# Mutating a nanobody against ribosomal protein bS20

The target was small ribosomal subunit protein bS20 from Lactobacillaceae, or possibly one domain of it.

Target sequence: MPVIKSAIERMRTNEEARKKNASQKNEMRSAIKKFEKAEASGADDLDSAYRDAVAAIDHAKSKGLIKANNANRKKSHLANRLAKNDN

Starting nanobody (VHH): EVQLVESGGGLVQAGGSLRLSCAASGSISDMNLLRWYRQAPGKQRELVASITSGGVTKYVDSVKGRFTISRDNAENTLYLQMNSLKPEDTAVYYCWDMSASSGAQEYWGQGTQVTVSS

Folding the sequences together gives this model.
């Protein structure tokens, strides 16, 4: 029965990692969506939303949830949108 | 860790020109958004101009047509060309970066003084 217990421990550890990874990806998507909503509504605090989105993208990249090229494209897109809204 | 150092400030007569430089210790190719700010005595720091890695630029209305922001990724340097300077442009000028590699940490230079006399 030791092999069965080891497999159960590995399955539980994998499930915990999967839940953490999904949660971190959701945080990134939520931060990006918040920036997009702030941009669309003309919010005063667009810089803060941009900062939060970039931080969330960088965090997802550092955890390996997205590749470096993907992260760079997302940040470049946000920067271009923010710059167009700079006064 | 990024360090930003401004230079090129000085005293100039109204109608004159100055070119500010901001040297970065890290690669600015990773700096998706760069800005120049300025702060006049007794005033809040204000955005002057911004430029993205994709070349999108924006200016505050009071400097449009007079100031040009640019970047040289190979030299890791941000520039502000200031033409037709006015006494109202007198301020300490700061470059600003939000490094993508540092979790959106903001970096500020120490500033360079621009003084425009009438």
């Amino acid at each position: 029965m030791p092999v069965i217990k080891s497999a159960i421990e590995r399955m539980r550890t994998n499930e915990e990692a999967r839940k953490k990874n999904a949660s971190q990806k959701n945080e990134m998507r939520s931060a990006i969506k918040k920036f997009e909503k702030a941009e669309a509504s003309g919010a005063d605090d667009l810089d803060s939303a941009y900062r939060d989105a970039v931080a969330a993208i960088d965090h997802a990249k550092s955890k390996g949830l997205i590749k470096a090229n993907n992260a760079n494209r997302k940040k470049s897109h946000l920067a271009n949108r923010l710059a167009k809204n700079d006064n | 860790e990024v360090q930003l150092v401004e230079s090129g400030g000085g005293l100039v007569q109204a109608g004159g020109s100055l070119r500010l430089s901001c040297a970065a210790s890290g690669s600015i190719s990773d700096m998706n958004l760069l800005r120049w700010y300025r702060q006049a005595p007794g005033k809040q720091r204000e955005l002057v101009a911004s430029i993205t890695s994709g070349g999108v630029t924006k200016y505050v209305d009071s400097v449009k047509g007079r100031f040009t922001i640019s970047r040289d990724n190979a030299e890791n340097t941000l520039y502000l060309q200031m033409n037709s300077l006015k006494p109202e442009d007198t301020a300490v000028y700061y470059c600003w970066d939000m490094s993508a590699s540092s979790g959106a940490q903001e970096y500020w230079g120490q500033g360079t003084q621009v003084t425009v006399s009438s």

The site lay along the target's helices from Asp47 to Lys84 and extended into the loop at Asp86 and Asn87. In the starting model, the binder's CDR1 formed salt bridges with target Asp47 and Asp86, CDR2 hydrogen-bonded to target Asn80, Lys84 and Asp86, and CDR3 lay against target Tyr50, Arg51, Val54 and Lys75. Numbering is sequential along each chain and follows no antibody scheme.

All structures and binding outcomes described here were computed, and none was measured. Each candidate was made from the best design so far, called the parent, and compared with it.

## N32L

N32L, in CDR1, came out far ahead in the prediction and became the parent. Binder Asn32 had rested against target Lys75. Leucine kept that contact and added target Ser76, while binder Val56 picked up target Lys84. Leucine is close to asparagine in size but nonpolar, so it may have better suited the hydrocarbon stretch of the lysine side chain.

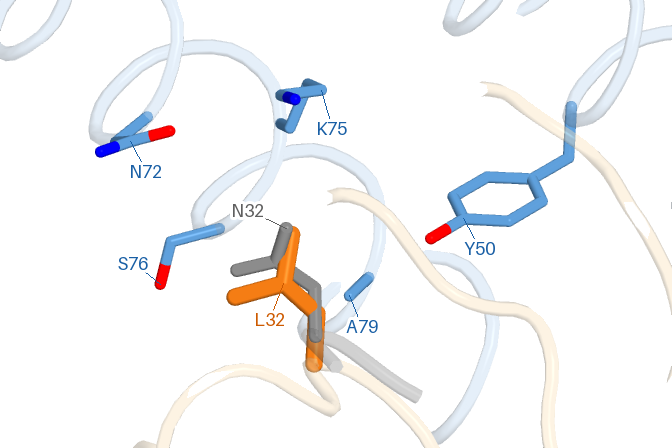
N32L is shown near target Lys75 and Ser76, with the old side chain gray, the new one orange and target residues blue. Dashes in these pictures mark polar contacts in a single prediction; only those that persist from model to model count as bonds in the text.

## S53Q

The CDR2 mutation S53Q was expected to hurt considerably. Serine and glutamine both only grazed target Ser76. Elsewhere, binder Ser50 gained packing against target Asp86, but binder Val56 lost target Asn80 and Lys84. The longer side chain may have shifted the loop at a neighbor's expense.

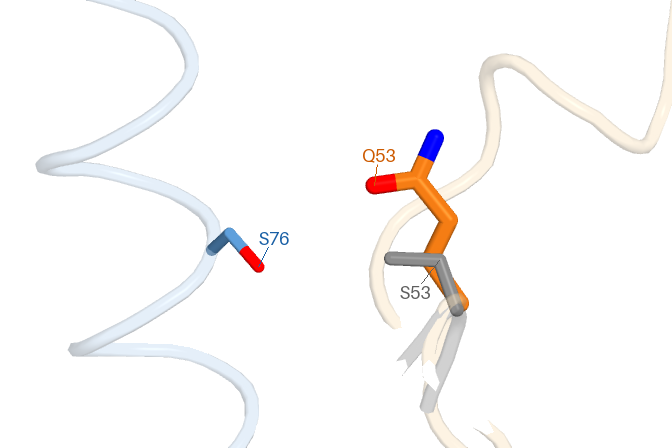
S53Q is shown beside target Ser76.

## R35N, T52A, M98N and G103D

Combining R35N in CDR1, T52A in CDR2, and M98N and G103D in CDR3 put the candidate far behind in the prediction. It yielded no reliable model of the complex, leaving only the parent's contacts as clues.

Binder Arg35 had paired with target Asp47 and Asp86, binder Thr52 had hydrogen-bonded to target Asn80, and binder Met98 had leaned on target Tyr50 and Arg51. The mutations removed a charge, a hydroxyl and a nonpolar side chain, while G103D placed an acid near target Asp58. Any of these could have contributed.

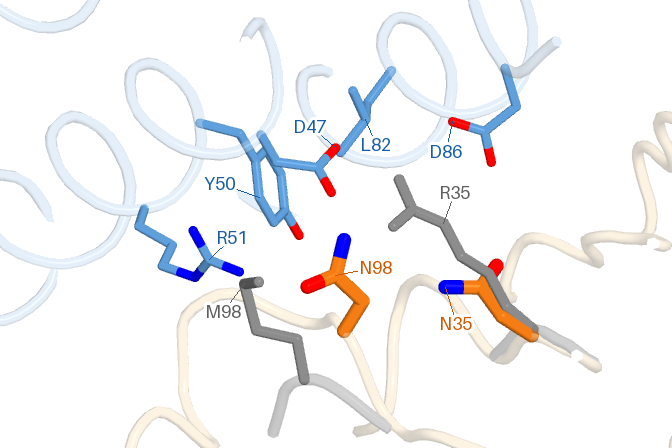
M98N and R35N are overlaid on the parent's pose, near target Asp47, Tyr50, Arg51 and Asp86.

## G54P

With G54P in CDR2, the prediction fell far below the parent's. Binder Gly54 had only brushed target Asn80, and the proline variant could not be placed with confidence. Glycine permits backbone angles that proline's ring forbids, so a distorted loop was a plausible cause.

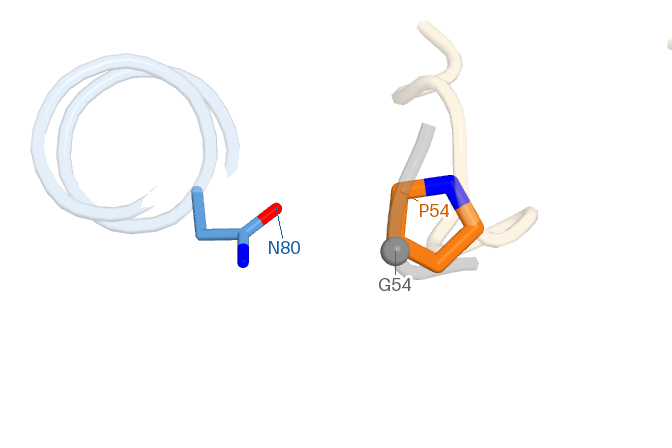
G54P is shown with target Asn80.

## S50N

S50N, in CDR2, came out far behind in the prediction. Binder Ser50 had hydrogen-bonded to target Asp86, whereas asparagine sat against target Ala83. Binder Arg35 and framework Leu47 also lost their contacts with that aspartate, and binder Lys58 lost its bond to the backbone of target Lys84. A modestly larger side chain, though still polar, apparently disturbed the whole cluster.

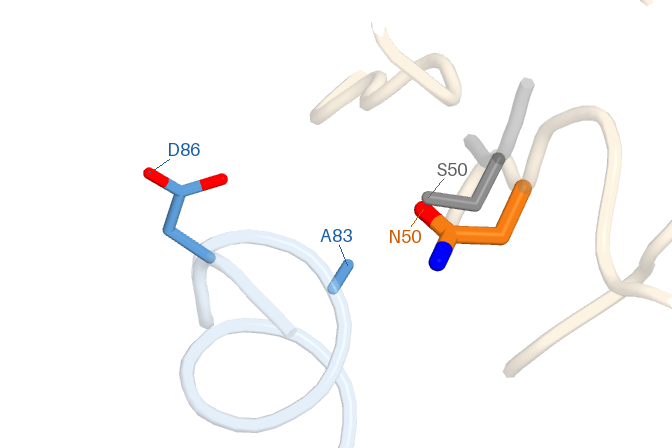
S50N appears with target Ala83 and Asp86.

## K58A

The prediction was essentially unchanged by K58A in CDR2, and the parent was kept. Alanine gave up the hydrogen bond to the backbone of target Lys84 but still touched target Asp86, and binder Leu33 gained contact with target Tyr50. Either the bond was worth little or the new contact made up for it.

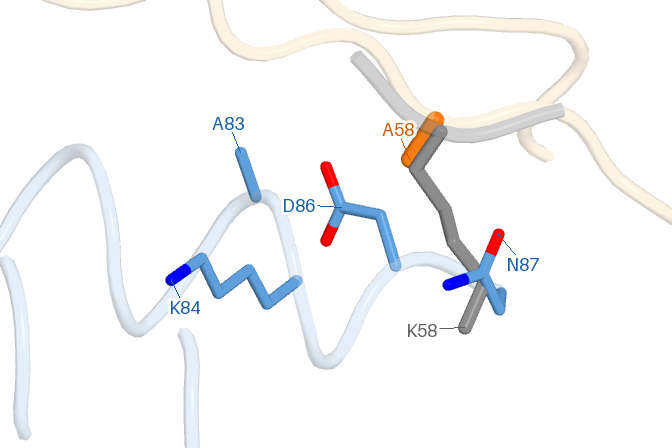
K58A is shown near target Lys84 and Asp86.

## G54H

G54H, in CDR2, was expected to hurt. Glycine had lain at the edge of target Asn80, and histidine made only glancing contact with that residue and target Ser76. The ring seemed to offer too little in exchange for glycine's flexibility.

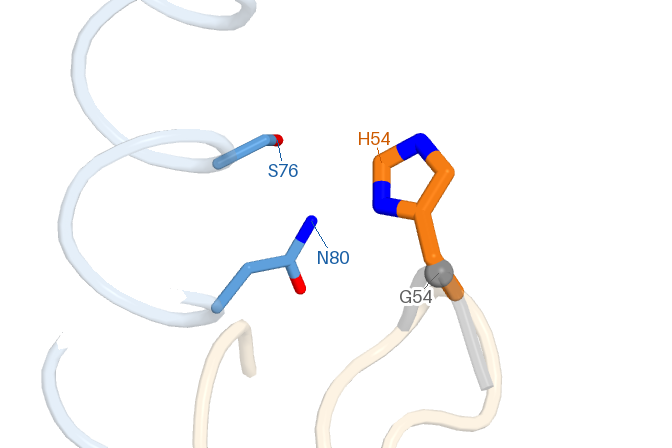
G54H appears beside target Ser76 and Asn80.

## L33I, S50L, G54P and S101T

A candidate carrying L33I in CDR1, S50L and G54P in CDR2, and S101T in CDR3 trailed far behind in the prediction. No dependable binding arrangement emerged. In the parent, binder Leu33 had touched target Leu82, and binder Ser101 had lacked a consistent partner. S50L removed the hydroxyl that bonded to target Asp86, and G54P had already fared badly alone. Those two were the likeliest culprits, but the four effects could not be separated.

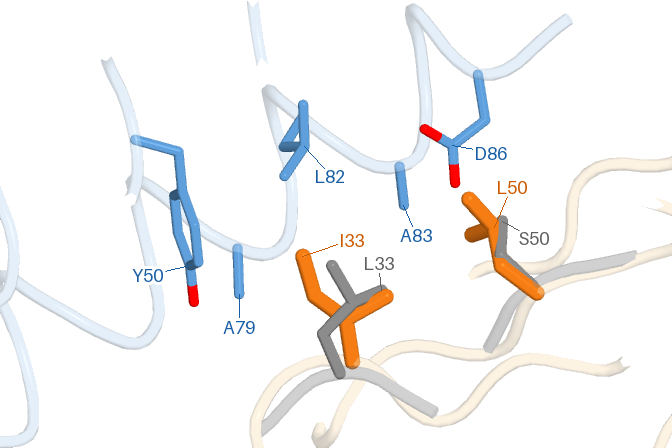
L33I and S50L are overlaid on the parent's pose, near target Tyr50, Leu82 and Asp86.

## L32F

L32F, in CDR1, came out about level in the prediction and was not adopted. Phenylalanine kept leucine's contacts with target Lys75 and Ser76 and also reached target Asn72. The position seemed to accept either nonpolar side chain, with no evident benefit from the extra reach.

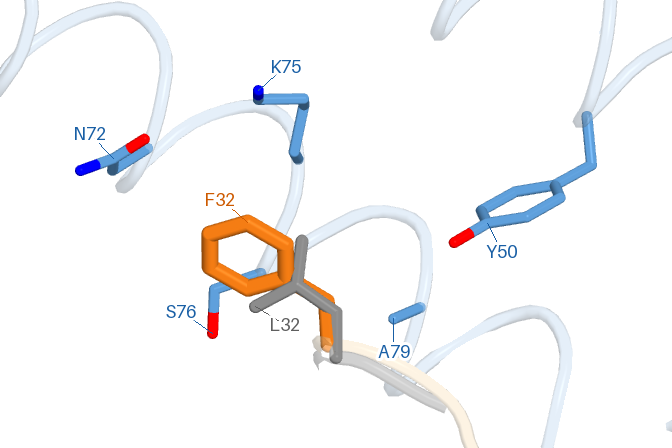
L32F is shown with target Asn72, Lys75 and Ser76.

## G54N

The CDR2 mutation G54N fell behind the parent in the prediction. Like glycine, asparagine hardly met target Asn80. Binder Leu33 gained target Ala83, but binder Val56 lost target Asn80 and Lys84, and binder Ala100 lost its backbone hydrogen bond to target Lys75. Asparagine can often replace glycine in turns, yet here it appeared to alter how the nanobody sat.

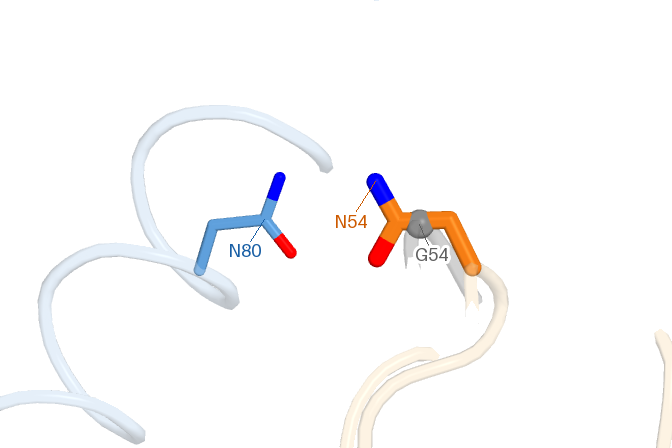
G54N appears next to target Asn80.

## S50I

S50I, in CDR2, was expected to hurt greatly, and the modelled complex was too uncertain to interpret. Isoleucine's branched, nonpolar side chain could not replace serine's hydrogen bond to target Asp86. Together with S50N, this suggested a need for both small size and a hydrogen-bond donor.

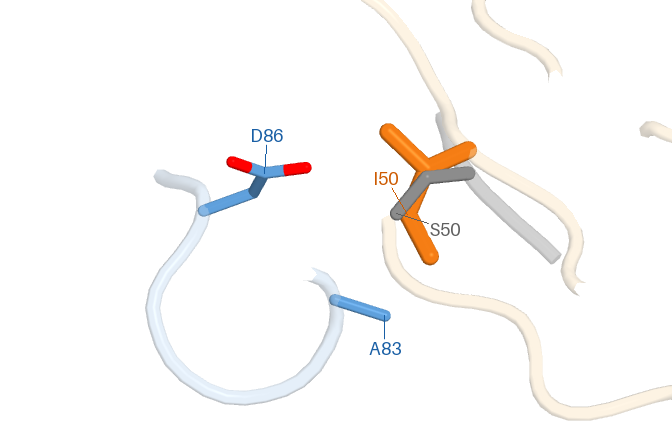
S50I is shown near target Ala83 and Asp86.

## G54R

Introducing G54R into CDR2 left the candidate far behind in the prediction, without a trustworthy placement on the target. Glycine's faint contact with target Asn80 did not explain so large a loss. Since proline, histidine and asparagine had also lost ground, backbone freedom or limited room was a likelier explanation than charge alone.

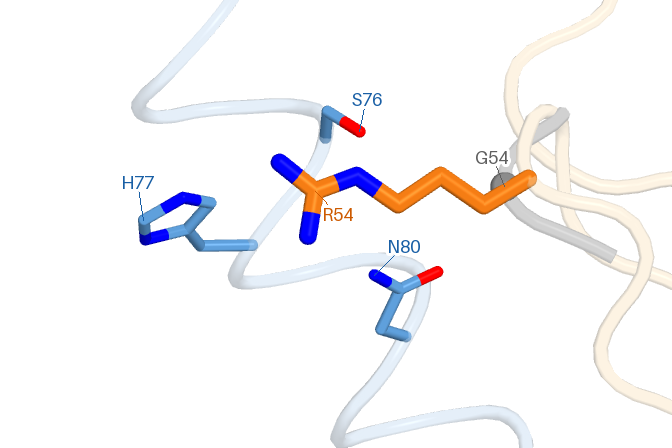
G54R is overlaid on the parent's pose, beside target Ser76, His77 and Asn80.

## V56P

The prediction dropped steeply with V56P in CDR2. Binder Val56 had nestled against target Asn80 and Lys84, but no contacts could be confidently assigned to proline. It restricts the backbone and lacks an amide hydrogen, so it may have bent the segment that presented valine to the target.

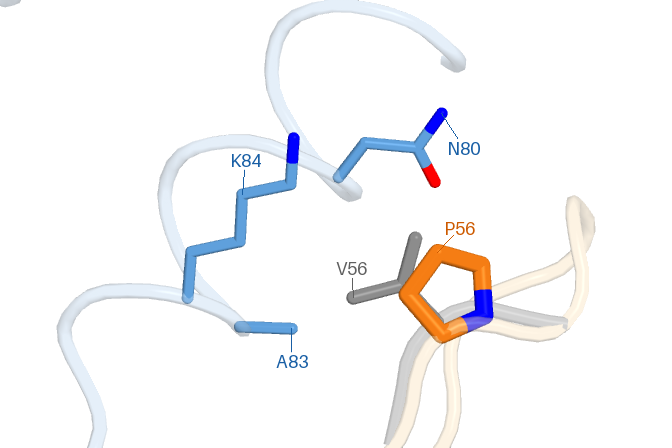
V56P is overlaid on the parent's pose, with target Asn80, Ala83 and Lys84.

## R35M

R35M, in CDR1, came out far behind in the prediction, with no settled binding geometry. Methionine is long and flexible but uncharged, so it could not reproduce arginine's salt bridges to target Asp47 and Asp86. Their loss was the likely cause.

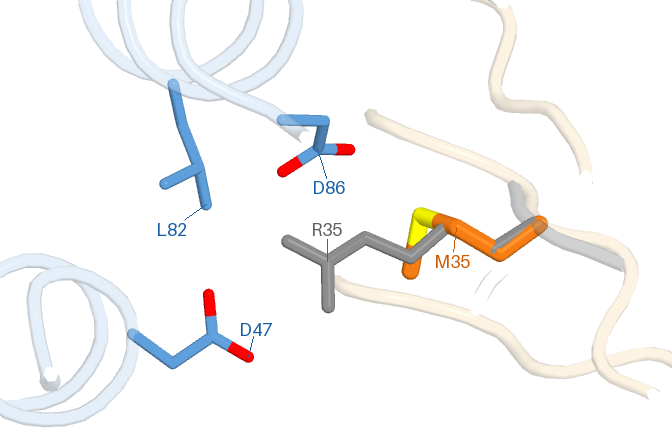
R35M is overlaid on the parent's pose, near target Asp47 and Asp86.

## M31I, L32N, L33I and S102E

Together, M31I, L32N and L33I in CDR1 and S102E in CDR3 came out ahead in the prediction, and this candidate became the parent.

Binder Met31 had made no lasting contact, whereas Ile31 lay against target Asn72 and Lys75. Binder position 32, restored to asparagine, let go of target Lys75 and Ser76. Binder Ile33 kept target Leu82 and added target Tyr50 and Ala79. In CDR3, Glu102 only skimmed target Asp58, and Ala100 gained target Val54.

CDR1 seemed to have repacked, with position 31 taking over the role of position 32, which could explain why the earlier leucine became dispensable. No single mutation could be given the credit.

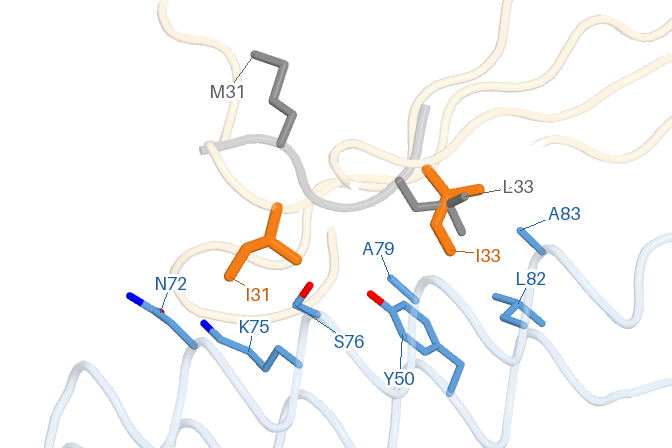
L33I and M31I are shown with target Tyr50, Asn72, Lys75, Ala79 and Leu82.

## I31L, V56L, K58L and E102D

The combination of I31L in CDR1, V56L and K58L in CDR2, and E102D in CDR3 was expected to hurt severely. Its position on the target was unresolved. Leucines replaced the beta-branched binder residues Ile31, which had met target Asn72 and Lys75, and Val56, which had met target Asn80 and Lys84. K58L removed the amine that bonded to the target backbone at Lys84 and Asp86, and E102D shortened an acid near target Asp58. Changes in shape may have added up, though the blame could not be apportioned.

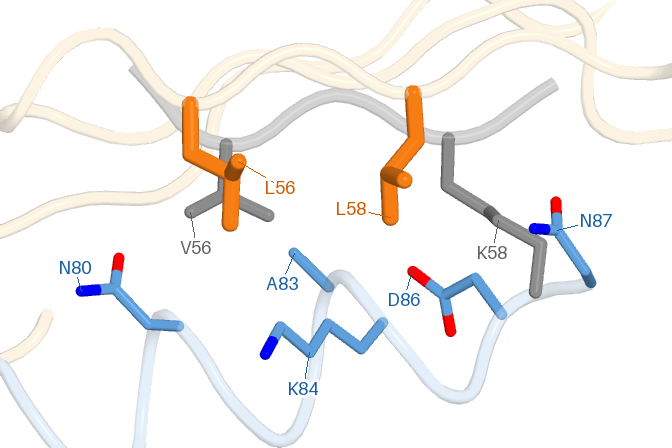
K58L and V56L appear with target Asn80, Lys84 and Asp86.

## R35K, K58Y, A100W and G103K

With R35K in CDR1, K58Y in CDR2, and A100W and G103K in CDR3, the candidate landed far behind in the prediction and gave no credible complex. R35K kept the charge but lost the broad guanidinium group that had spanned target Asp47 and Asp86, while K58Y removed the amine bonded to the target backbone. Binder Ala100 had fitted against target Val54 and Lys75, and binder Gly103 had made a backbone hydrogen bond to target Asp58. Bulky replacements may have crowded these close approaches, but no cause was isolated.

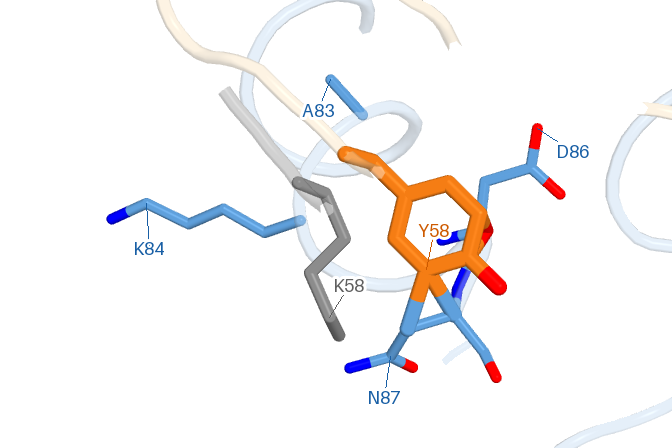
K58Y is shown near target Lys84, Asp86 and Asn87.

## G55E

G55E, in CDR2, made little difference to the prediction and was not carried forward. Neither glycine nor glutamate engaged the target consistently. Unlike neighboring binder Gly54, this position tolerated a side chain, perhaps because it faced solvent.

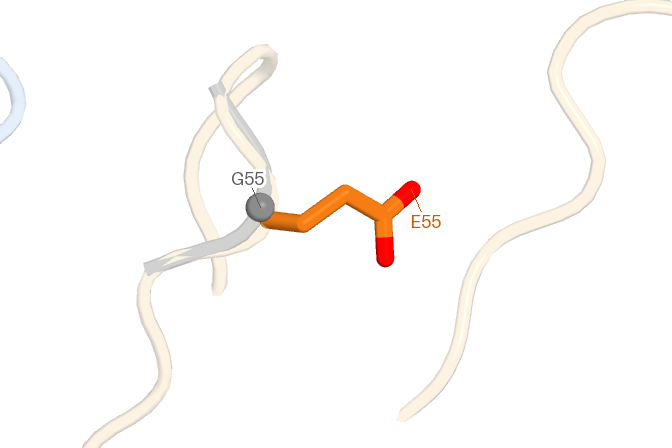
G55E is shown with no target residue close enough to draw.

## R35Y

R35Y, in CDR1, was expected to hurt badly, and the candidate could not be reliably positioned. Tyrosine can donate a hydrogen bond, but it has no positive charge to pair with target Asp47 and Asp86. As with methionine, the result pointed to the importance of arginine's salt bridges.

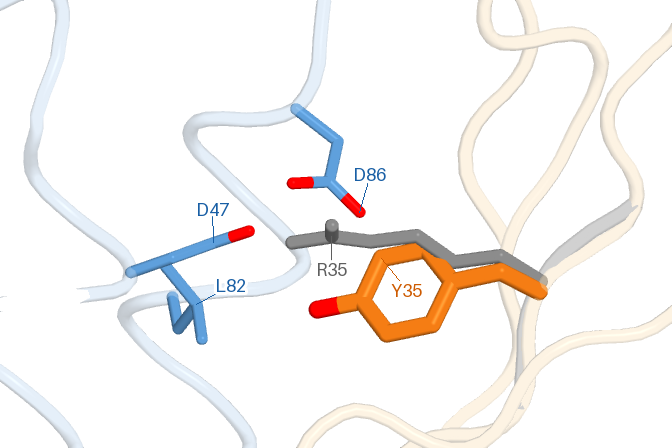
R35Y is overlaid on the parent's pose, with target Asp47, Leu82 and Asp86.

## The resulting nanobody

Best design overall: EVQLVESGGGLVQAGGSLRLSCAASGSISDINILRWYRQAPGKQRELVASITSGGVTKYVDSVKGRFTISRDNAENTLYLQMNSLKPEDTAVYYCWDMSASEGAQEYWGQGTQVTVSS

This design came out far ahead of the starting nanobody in the prediction, and its interface was modelled with confidence. It differed from the start by M31I, L33I and S102E, since N32L had been adopted and later reversed.

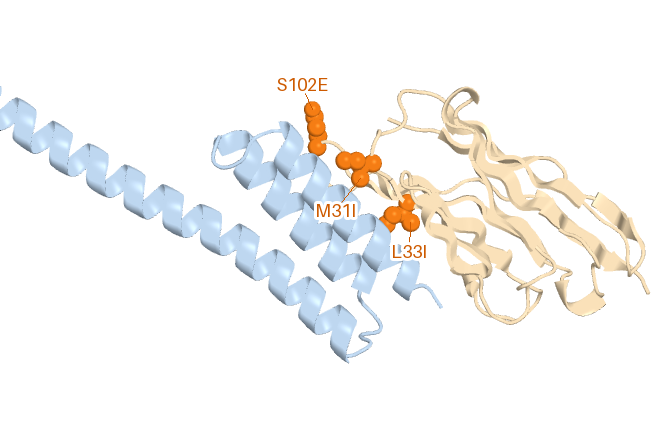
The final complex is shown with the target pale blue, the binder pale orange and the side chains that differ from the start as orange spheres.

## What this target wants from a binder

The predictions favored arginine at binder position 35, bridging target Asp47 and Asp86, and serine at binder position 50, offering a small hydroxyl to the same Asp86. Every candidate that replaced either fell far behind.

They also favored nonpolar CDR1 side chains against the target's helical surface. In the best design, binder Ile31 covered target Asn72 and Lys75, and binder Ile33 covered target Tyr50, Ala79 and Leu82, although their benefit was seen only in combination with other mutations.

In CDR2, the preferred design kept a flexible Gly54, with Thr52 and Val56 meeting target Asn80. In CDR3, it kept Met98 and the small Ala100, Gly103 and Ala104 close to the target, and paired Glu106 with target Arg51. Neither binder Thr52 nor these CDR3 residues were tested individually.

K58A and G55E were tolerated without gain. The predictions argued against replacing binder Arg35, Ser50 or Gly54, lengthening binder Ser53 to glutamine, or putting proline at binder position 56.